# Side-chain changes in a minibinder against a KEOPS complex subunit

A site made of a strand edge and a neighbouring helix poses a mixed chemical problem. The strand offers backbone hydrogen bonds with strict geometry, while the surface around it puts hydrophobic side chains close to charges of both signs. The target here, a KEOPS complex subunit from Nitrososphaerota, presented such a site.

Target sequence: MGLSFEGEPIRAVLEITYDSEEEARLVASALSPDNLPLPDGLRLSMYAEERKLVLEVECRRSVHSLLNTLDDVLSMASLINKVISEVKAKINK

Starting minibinder, 82 residues: PSEKEKLKELAEEAKKEAQEKAKGKKSVEASLDMYTEDGEDYLEFSVSINGILISLNFLVEQVRDEQFRVFLRMVEIVLEEQ

Folding the sequences together gives this model.
């Protein structure tokens, strides 16, 4: 199984800015790295910083594997944020 | 043309194509930067659309046409989330 990339790892950063620090922290909390289907050769670090969700990735797999992971995270973050926004709109009435 | 000039040409084509895909949206920003970290030269592709920023960092010596196609795919992914 050729799990490692022969060259240097590819580094990626995904930042998503939310309307508030609370939203960023809630999305970051809901996106547990243990719940992400990560192939061997990917390292993830995820945290909230101010209003931003920050995902740092080191990829020793193909670039396509990196893209699939970023796509999955974006989709999950979008879904989580929609739920949070709907709940907050009801509370802030 | 030097290897760096070829990379700049490819990056400009990728940036132009990203802006075309986002036509009509004034919030699209794309950039390409080269920097050195821990003795290695890196190329950073960045796109920012409506509060979503994705950047990819490659070693300069590893950059091929595929990396530019990846960047354009990232633009599409971010646009789909809008």
């Amino acid at each position: 199984m050729g799990l490692s990339f022969e060259g240097e790892p590819i580094r990626a950063v995904l930042e998503i800015t939310y309307d508030s620090e609370e939203e960023a922290r809630l999305v970051a909390s809901a996106l547990s790295p243990d719940n992400l289907p990560l192939p061997d050769g990917l390292r993830l670090s995820m945290y909230a910083e101010e209003r931003k969700l920050v995902l740092e990735v080191e990829c020793r797999r193909s670039v396509h594997s990196l893209l699939n992971t970023l796509d999955d995270v974006l989709s999950m973050a979008s879904l989580i944020n929609k739920v949070i926004s709907e709940v907050k709109a009801k509370i802030n009435k | 043309p030097s290897e760096k000039e070829k990379l700049k040409e490819l990056a400009e084509e990728a940036k132009k194509e990203a802006q075309e895909k986002a036509k009509g949206k004034k919030s699209v920003e794309a950039s390409l930067d080269m920097y050195t970290e821990d003795g290695e030269d890196y190329l950073e592709f960045s796109v920012s659309i409506n509060g979503i920023l994705i950047s990819l960092n490659f070693l300069v010596e590893q950059v091929r046409d595929e990396q530019f196609r990846v960047f354009l795919r990232m633009v599409e992914i971010v646009l789909e989330e809008q």

Nothing was measured: every structure was computed, and every statement about binding was inferred from those models.

In the starting model, the binder's third strand paired with the target strand running from R11 to T17, and its second helix lay against target helix residues V63, L67, D71 and L74. Each step changed binder residues in the baseline, the best design up to that point, and was compared with it.

Step 1. Changing Y to V at position 35, L to E at 56, F to M at 58 and L to I at 59 gave a design that ranked far worse. Binder L56, F58 and L59 had rested on target A12, I10 and E8, respectively, while Y35 had grazed target R11. The variant could not be placed reliably on the target. Putting a charge into the hydrophobic contact at 56 was a plausible cause, though that change was not tested alone.

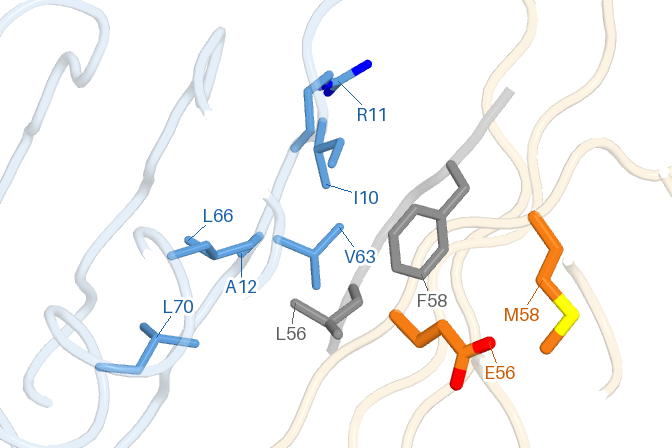
L to E at 56 and F to M at 58, overlaid on the baseline pose near target I10, A12 and L66, with old side chains gray, new ones orange and target residues blue. In every panel, a dashed line is a polar contact in that particular model; the description keeps to bonds found in a majority of the models.

Step 2. With Y to E at position 35 and E to T at 81, the design was predicted to bind more weakly. Y35, in the first strand, had made only marginal contact with target R11, and E81, at the end of the second helix, had leaned on target L74. No dependable pose emerged, and the old contacts did not reveal which change mattered.

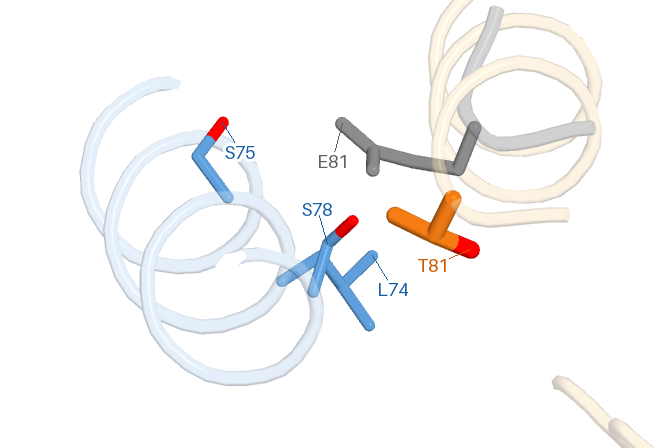
E to T at 81, beside target L74, S75 and S78.

Step 3. The combination of L to V at position 53, I to A at 54, S to E at 55 and L to D at 59 was predicted to be strongly deleterious. All four lay in the pairing strand. Binder L53 and S55 had made backbone hydrogen bonds to target E15 and V13, I54 had touched target L14, and L59 had touched target E8. The new pose was uncertain, but alanine would cover less hydrophobic surface, and aspartate might repel target E8.

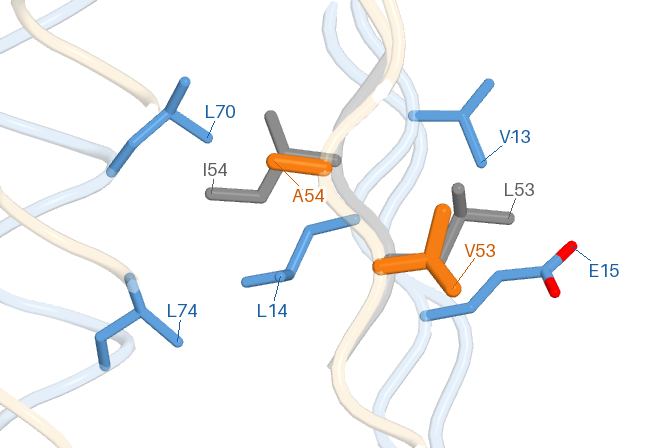
L to V at 53 and I to A at 54, overlaid on the baseline pose near target V13, L14 and E15.

Step 4. Changing F to L at position 58 and E to D at 81 produced what was expected to be a weaker binder. The original residues had sat against target I10 and L74, respectively. Both replacements kept their chemical class but were smaller, so they may have reached their partners less well. The model was too uncertain to confirm this.

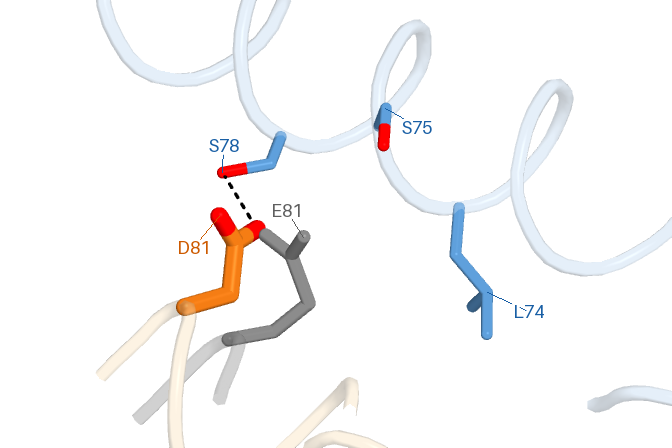
E to D at 81, with target L74, S75 and S78.

Step 5. A single change, S to P at position 55, ranked far worse. Binder S55 had been hydrogen-bonded through its backbone to target V13, in the middle of the paired strands, and the variant had no trustworthy pose. Proline lacks an amide hydrogen and restricts the backbone, so it probably disrupted the pairing.

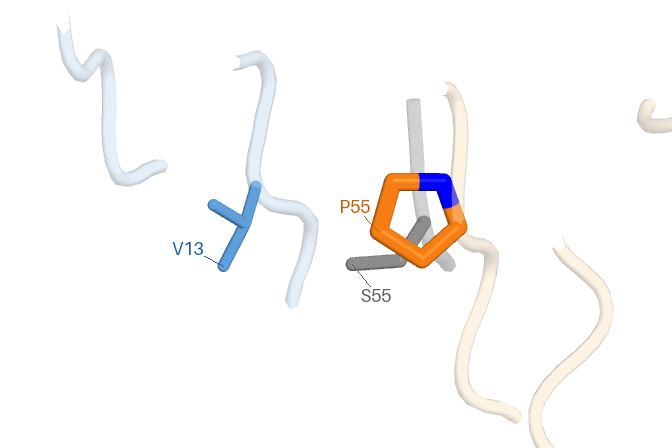
S to P at 55, overlaid on the baseline pose beside target V13.

Step 6. Changing Y to L at position 42 was predicted to be neutral, and the starting design remained the baseline. This second-strand tyrosine had only brushed target R11, and leucine made no consistent contact. The pose moved: binder N57 lost its backbone bond to target R11, binder E66 replaced V70 against target V63, and binder E81 went from target L74 to S78. These gains and losses may have balanced.

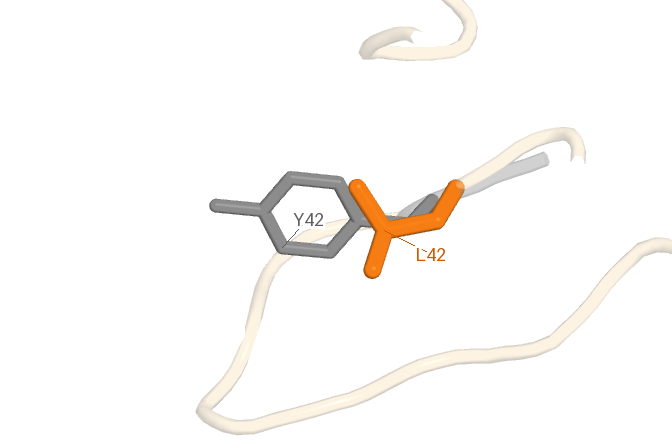
Y to L at 42, with the old binder overlaid on the new pose and no target residue near enough to draw.

Step 7. With E to R at position 37 and N to M at 57, the design was predicted to bind more tightly and became the baseline. Binder E37 had formed a salt bridge with target R11, whereas R37 found no lasting partner. The strand pairing slid by two residues. The backbone at 57 now bonded to target V13 instead of R11, and that of L53 to target T17 instead of E15. Methionine lay across target V13 and E15, while binder E40 took over the salt bridge to R11. The new packing may have helped, but neither change could be credited separately.

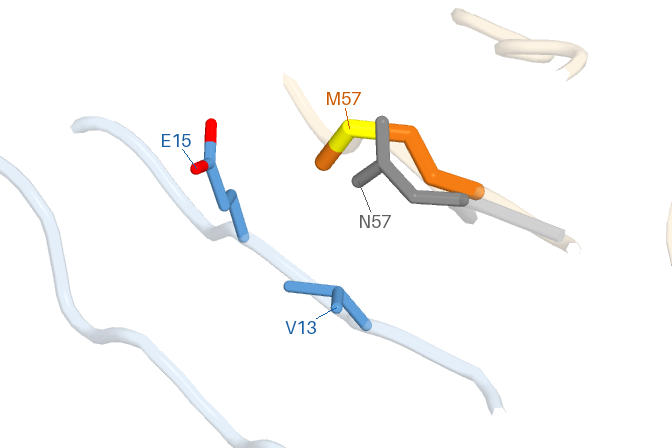
N to M at 57 beside target V13 and E15, with the old binder overlaid on the new pose.

Step 8. Together, I to P at position 54, S to E at 55, V to S at 60 and Q to E at 62 were predicted to weaken binding greatly. Binder I54 had nestled against target I16 and L74, and S55 had paired with target E15. In the following loop, V60 had no regular partner, but Q62 had bonded to the target backbone at P9 and R11 and touched I10. No reliable pose remained. Another proline in the pairing strand was one suspect, and the loss of the glutamine amide was another.

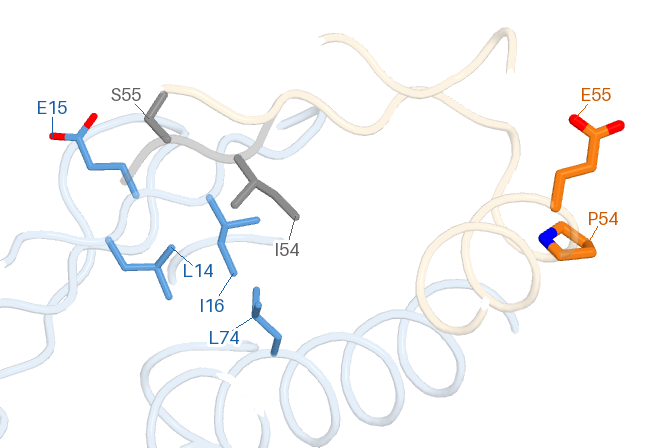
I to P at 54 and S to E at 55, overlaid on the baseline pose near target L14, E15, I16 and L74.

Step 9. The pair L to I at position 53 and L to M at 56 ranked worse. Binder I53 kept the backbone bond to target T17 and added packing there. Binder L56 had reached both target L14 and L70, but methionine retained only L14. Losing that link between the target's strand and helix may have outweighed the gain, although the two changes were not separated.

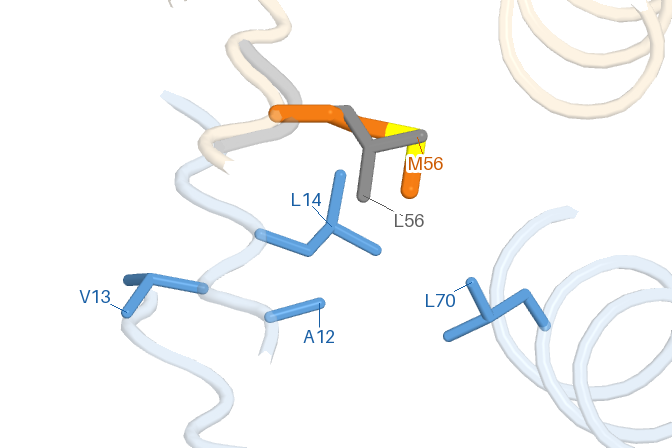
L to M at 56, among target A12, V13, L14 and L70.

Step 10. Changing E to P at position 40, L to A at 53, E to G at 66 and E to Q at 81 gave what was expected to be a much weaker binder. In that order, the old residues had supplied a salt bridge to target R11, a backbone bond to T17, packing against V63 and a hydrogen bond to S78. The variant's placement was unresolved. Proline in the second strand might have distorted the binder's own sheet, but any of the four could have contributed.

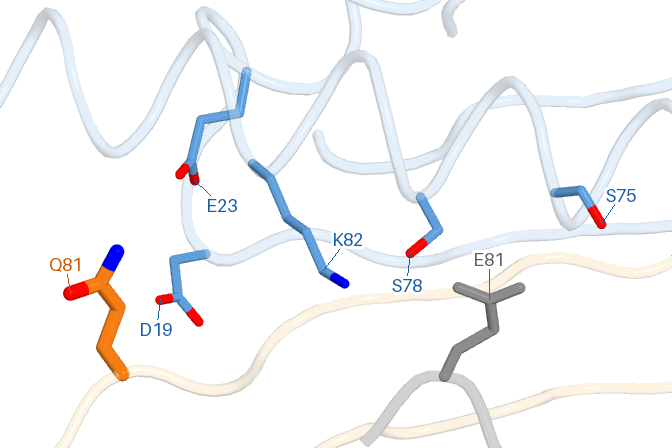
E to Q at 81, overlaid on the baseline pose near target S75, S78 and K82.

Step 11. On its own, E to K at position 40 was predicted to be beneficial, and it joined the baseline. The salt bridge to target R11 disappeared, and lysine sat just within reach of target E8. The strands returned to their original alignment, with binder G51 replacing L53 as the backbone partner of target T17. Binder Y42 gained a hydrogen bond and packing with target E8, while I54 left target I16. A positive charge near E8 plausibly favored this arrangement, even at the cost of an existing salt bridge.

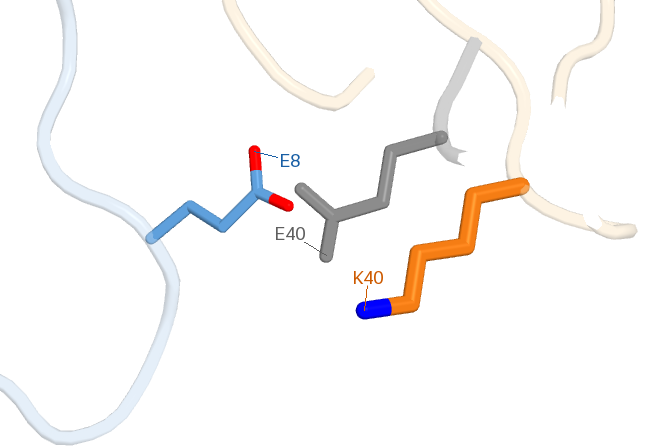
E to K at 40 near target E8, with the old binder overlaid on the new pose.

Step 12. After changing Q to E at position 62, the design was predicted to bind far more weakly. Glutamine had lain against target F5 and hydrogen-bonded to the backbone of target E8, whereas glutamate merely skimmed E8. Binder V63 also lost target V63, and binder V70 replaced I77 on target L67. Glutamate has nearly the shape of glutamine, but its charged side chain cannot donate a hydrogen bond. That difference, along with repulsion from target E8, probably explained the result.

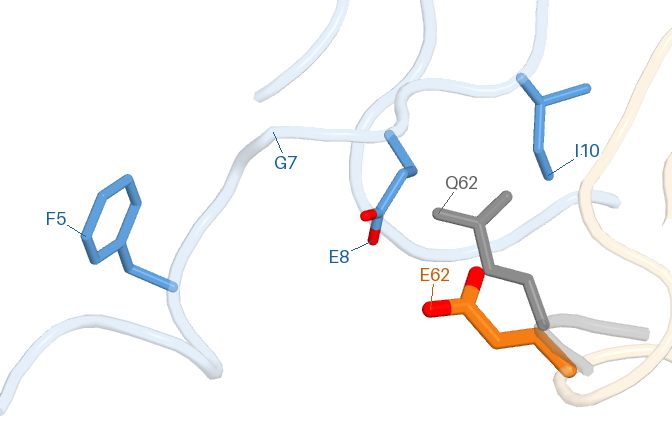
Q to E at 62, with target F5, G7, E8 and I10.

Step 13. A variant with G to N at position 51, I to P at 52, L to V at 53 and L to D at 59 ranked far worse. Binder G51 and L53 had made backbone bonds to target T17 and E15, while I52 and L59 had contacted target L74 and E8. The complex could not be modelled with confidence. Proline in the pairing strand and aspartate near target E8 were again reasonable suspects, though neither was isolated here.

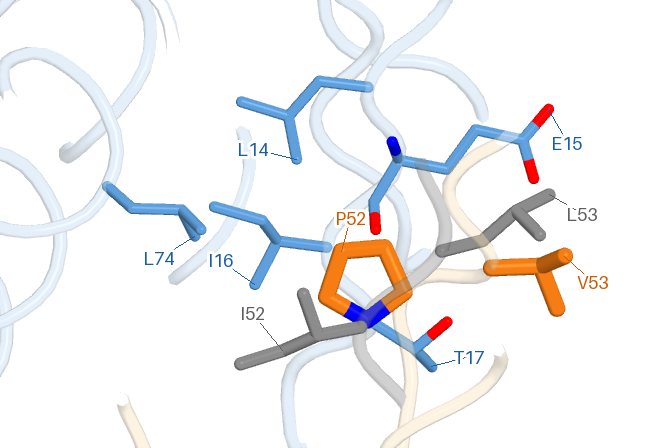
I to P at 52 and L to V at 53, overlaid on the baseline pose near target E15, I16, T17 and L74.

Step 14. Changing G to D at position 51, M to T at 57, M to I at 74 and E to A at 81 yielded a design expected to be a stronger binder, and all four entered the baseline. Binder D51 kept the backbone bond to target T17 and added packing on it. T57 kept the backbone bond to target R11 without methionine's packing. In the helix, I74 settled on target L67, which methionine had scarcely reached. A81 still touched target L74, giving up contact with S75 but removing a negative charge near target D71. Elsewhere, binder I52 and I54 gained target I16 and L70, while Y42 and L56 lost packing on target E8 and A12. Better hydrophobic contact and less repulsion may both have contributed.

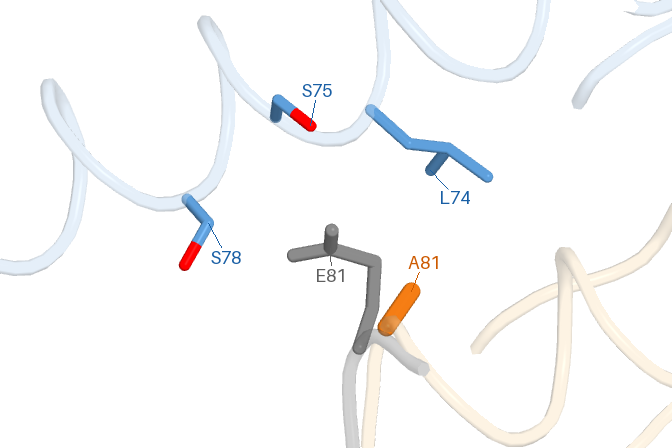
E to A at 81, next to target L74, S75 and S78.

Step 15. The set Y to M at position 42, I to L at 52, L to F at 56 and E to K at 61 was predicted to be highly deleterious. Binder I52 had fitted against target I16 and L74, and L56 against target I10 and L66. Y42 and E61 had only fringe contacts with target E8 and F5. The reshaped hydrophobic side chains may have fitted poorly, but without a credible pose the cause stayed open.

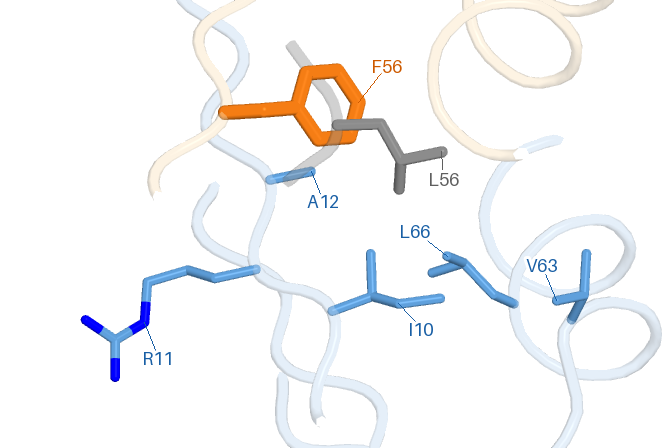
L to F at 56, overlaid on the baseline pose near target I10, A12, V63 and L66.

Step 16. Changing Y to V at position 42 gave a design that ranked far worse. Tyrosine had made slight contact with target E8, valine made none that persisted, and binder L56 gained packing on target A12. These contacts did not explain so large an effect. Leucine had been predicted to be neutral here in step 6, so either the particular replacement or the altered baseline may have mattered.

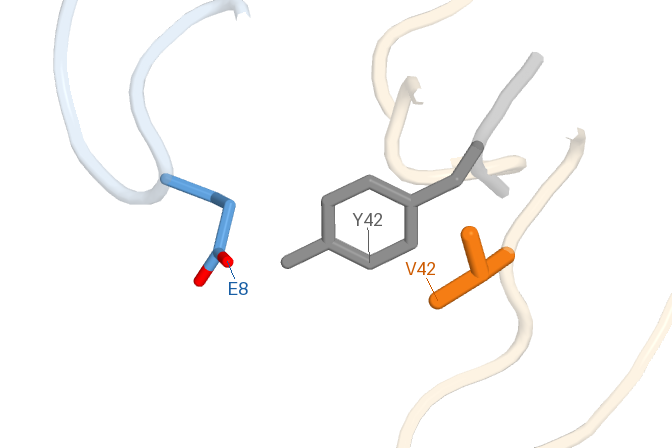
Y to V at 42, with target E8.

The best design overall came from step 14. It carried R37, K40, D51, T57, I74 and A81, ranked far better than the start, and had a confidently predicted interface.

Final sequence: PSEKEKLKELAEEAKKEAQEKAKGKKSVEASLDMYTRDGKDYLEFSVSINDILISLTFLVEQVRDEQFRVFLRIVEIVLEAQ

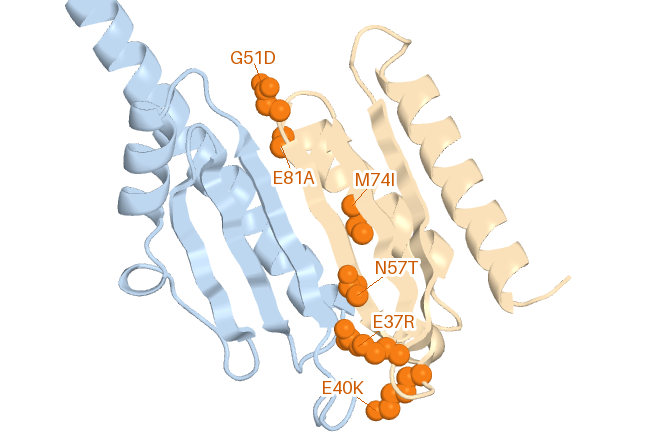
The whole final complex, with the target pale blue, the binder pale orange and side chains that differ from the start as orange spheres.

For this target, the predictions favored an unbroken strand pairing, with binder positions 51, 53, 55 and 57 bonded to the backbone of target T17, E15, V13 and R11. Hydrophobic binder residues I52, I54, L56 and F58 covered target I10, L14, I16, L66, L70 and L74. From the binder's helix, nonpolar V70, I74, I77 and a small A81 met target V63, L67 and L74.

Around that core, the favored design placed positive side chains near target acids, with salt bridges from binder K40 to E8 and binder R73 to D71. Single changes supported lysine over glutamate at 40, glutamine over glutamate at 62, and tyrosine over valine at 42. The predictions argued against proline in the pairing strand, most clearly at 55. On the weaker evidence of combined changes, they also favored keeping L56 and F58 and avoiding acidic side chains at 55, 56 and 59.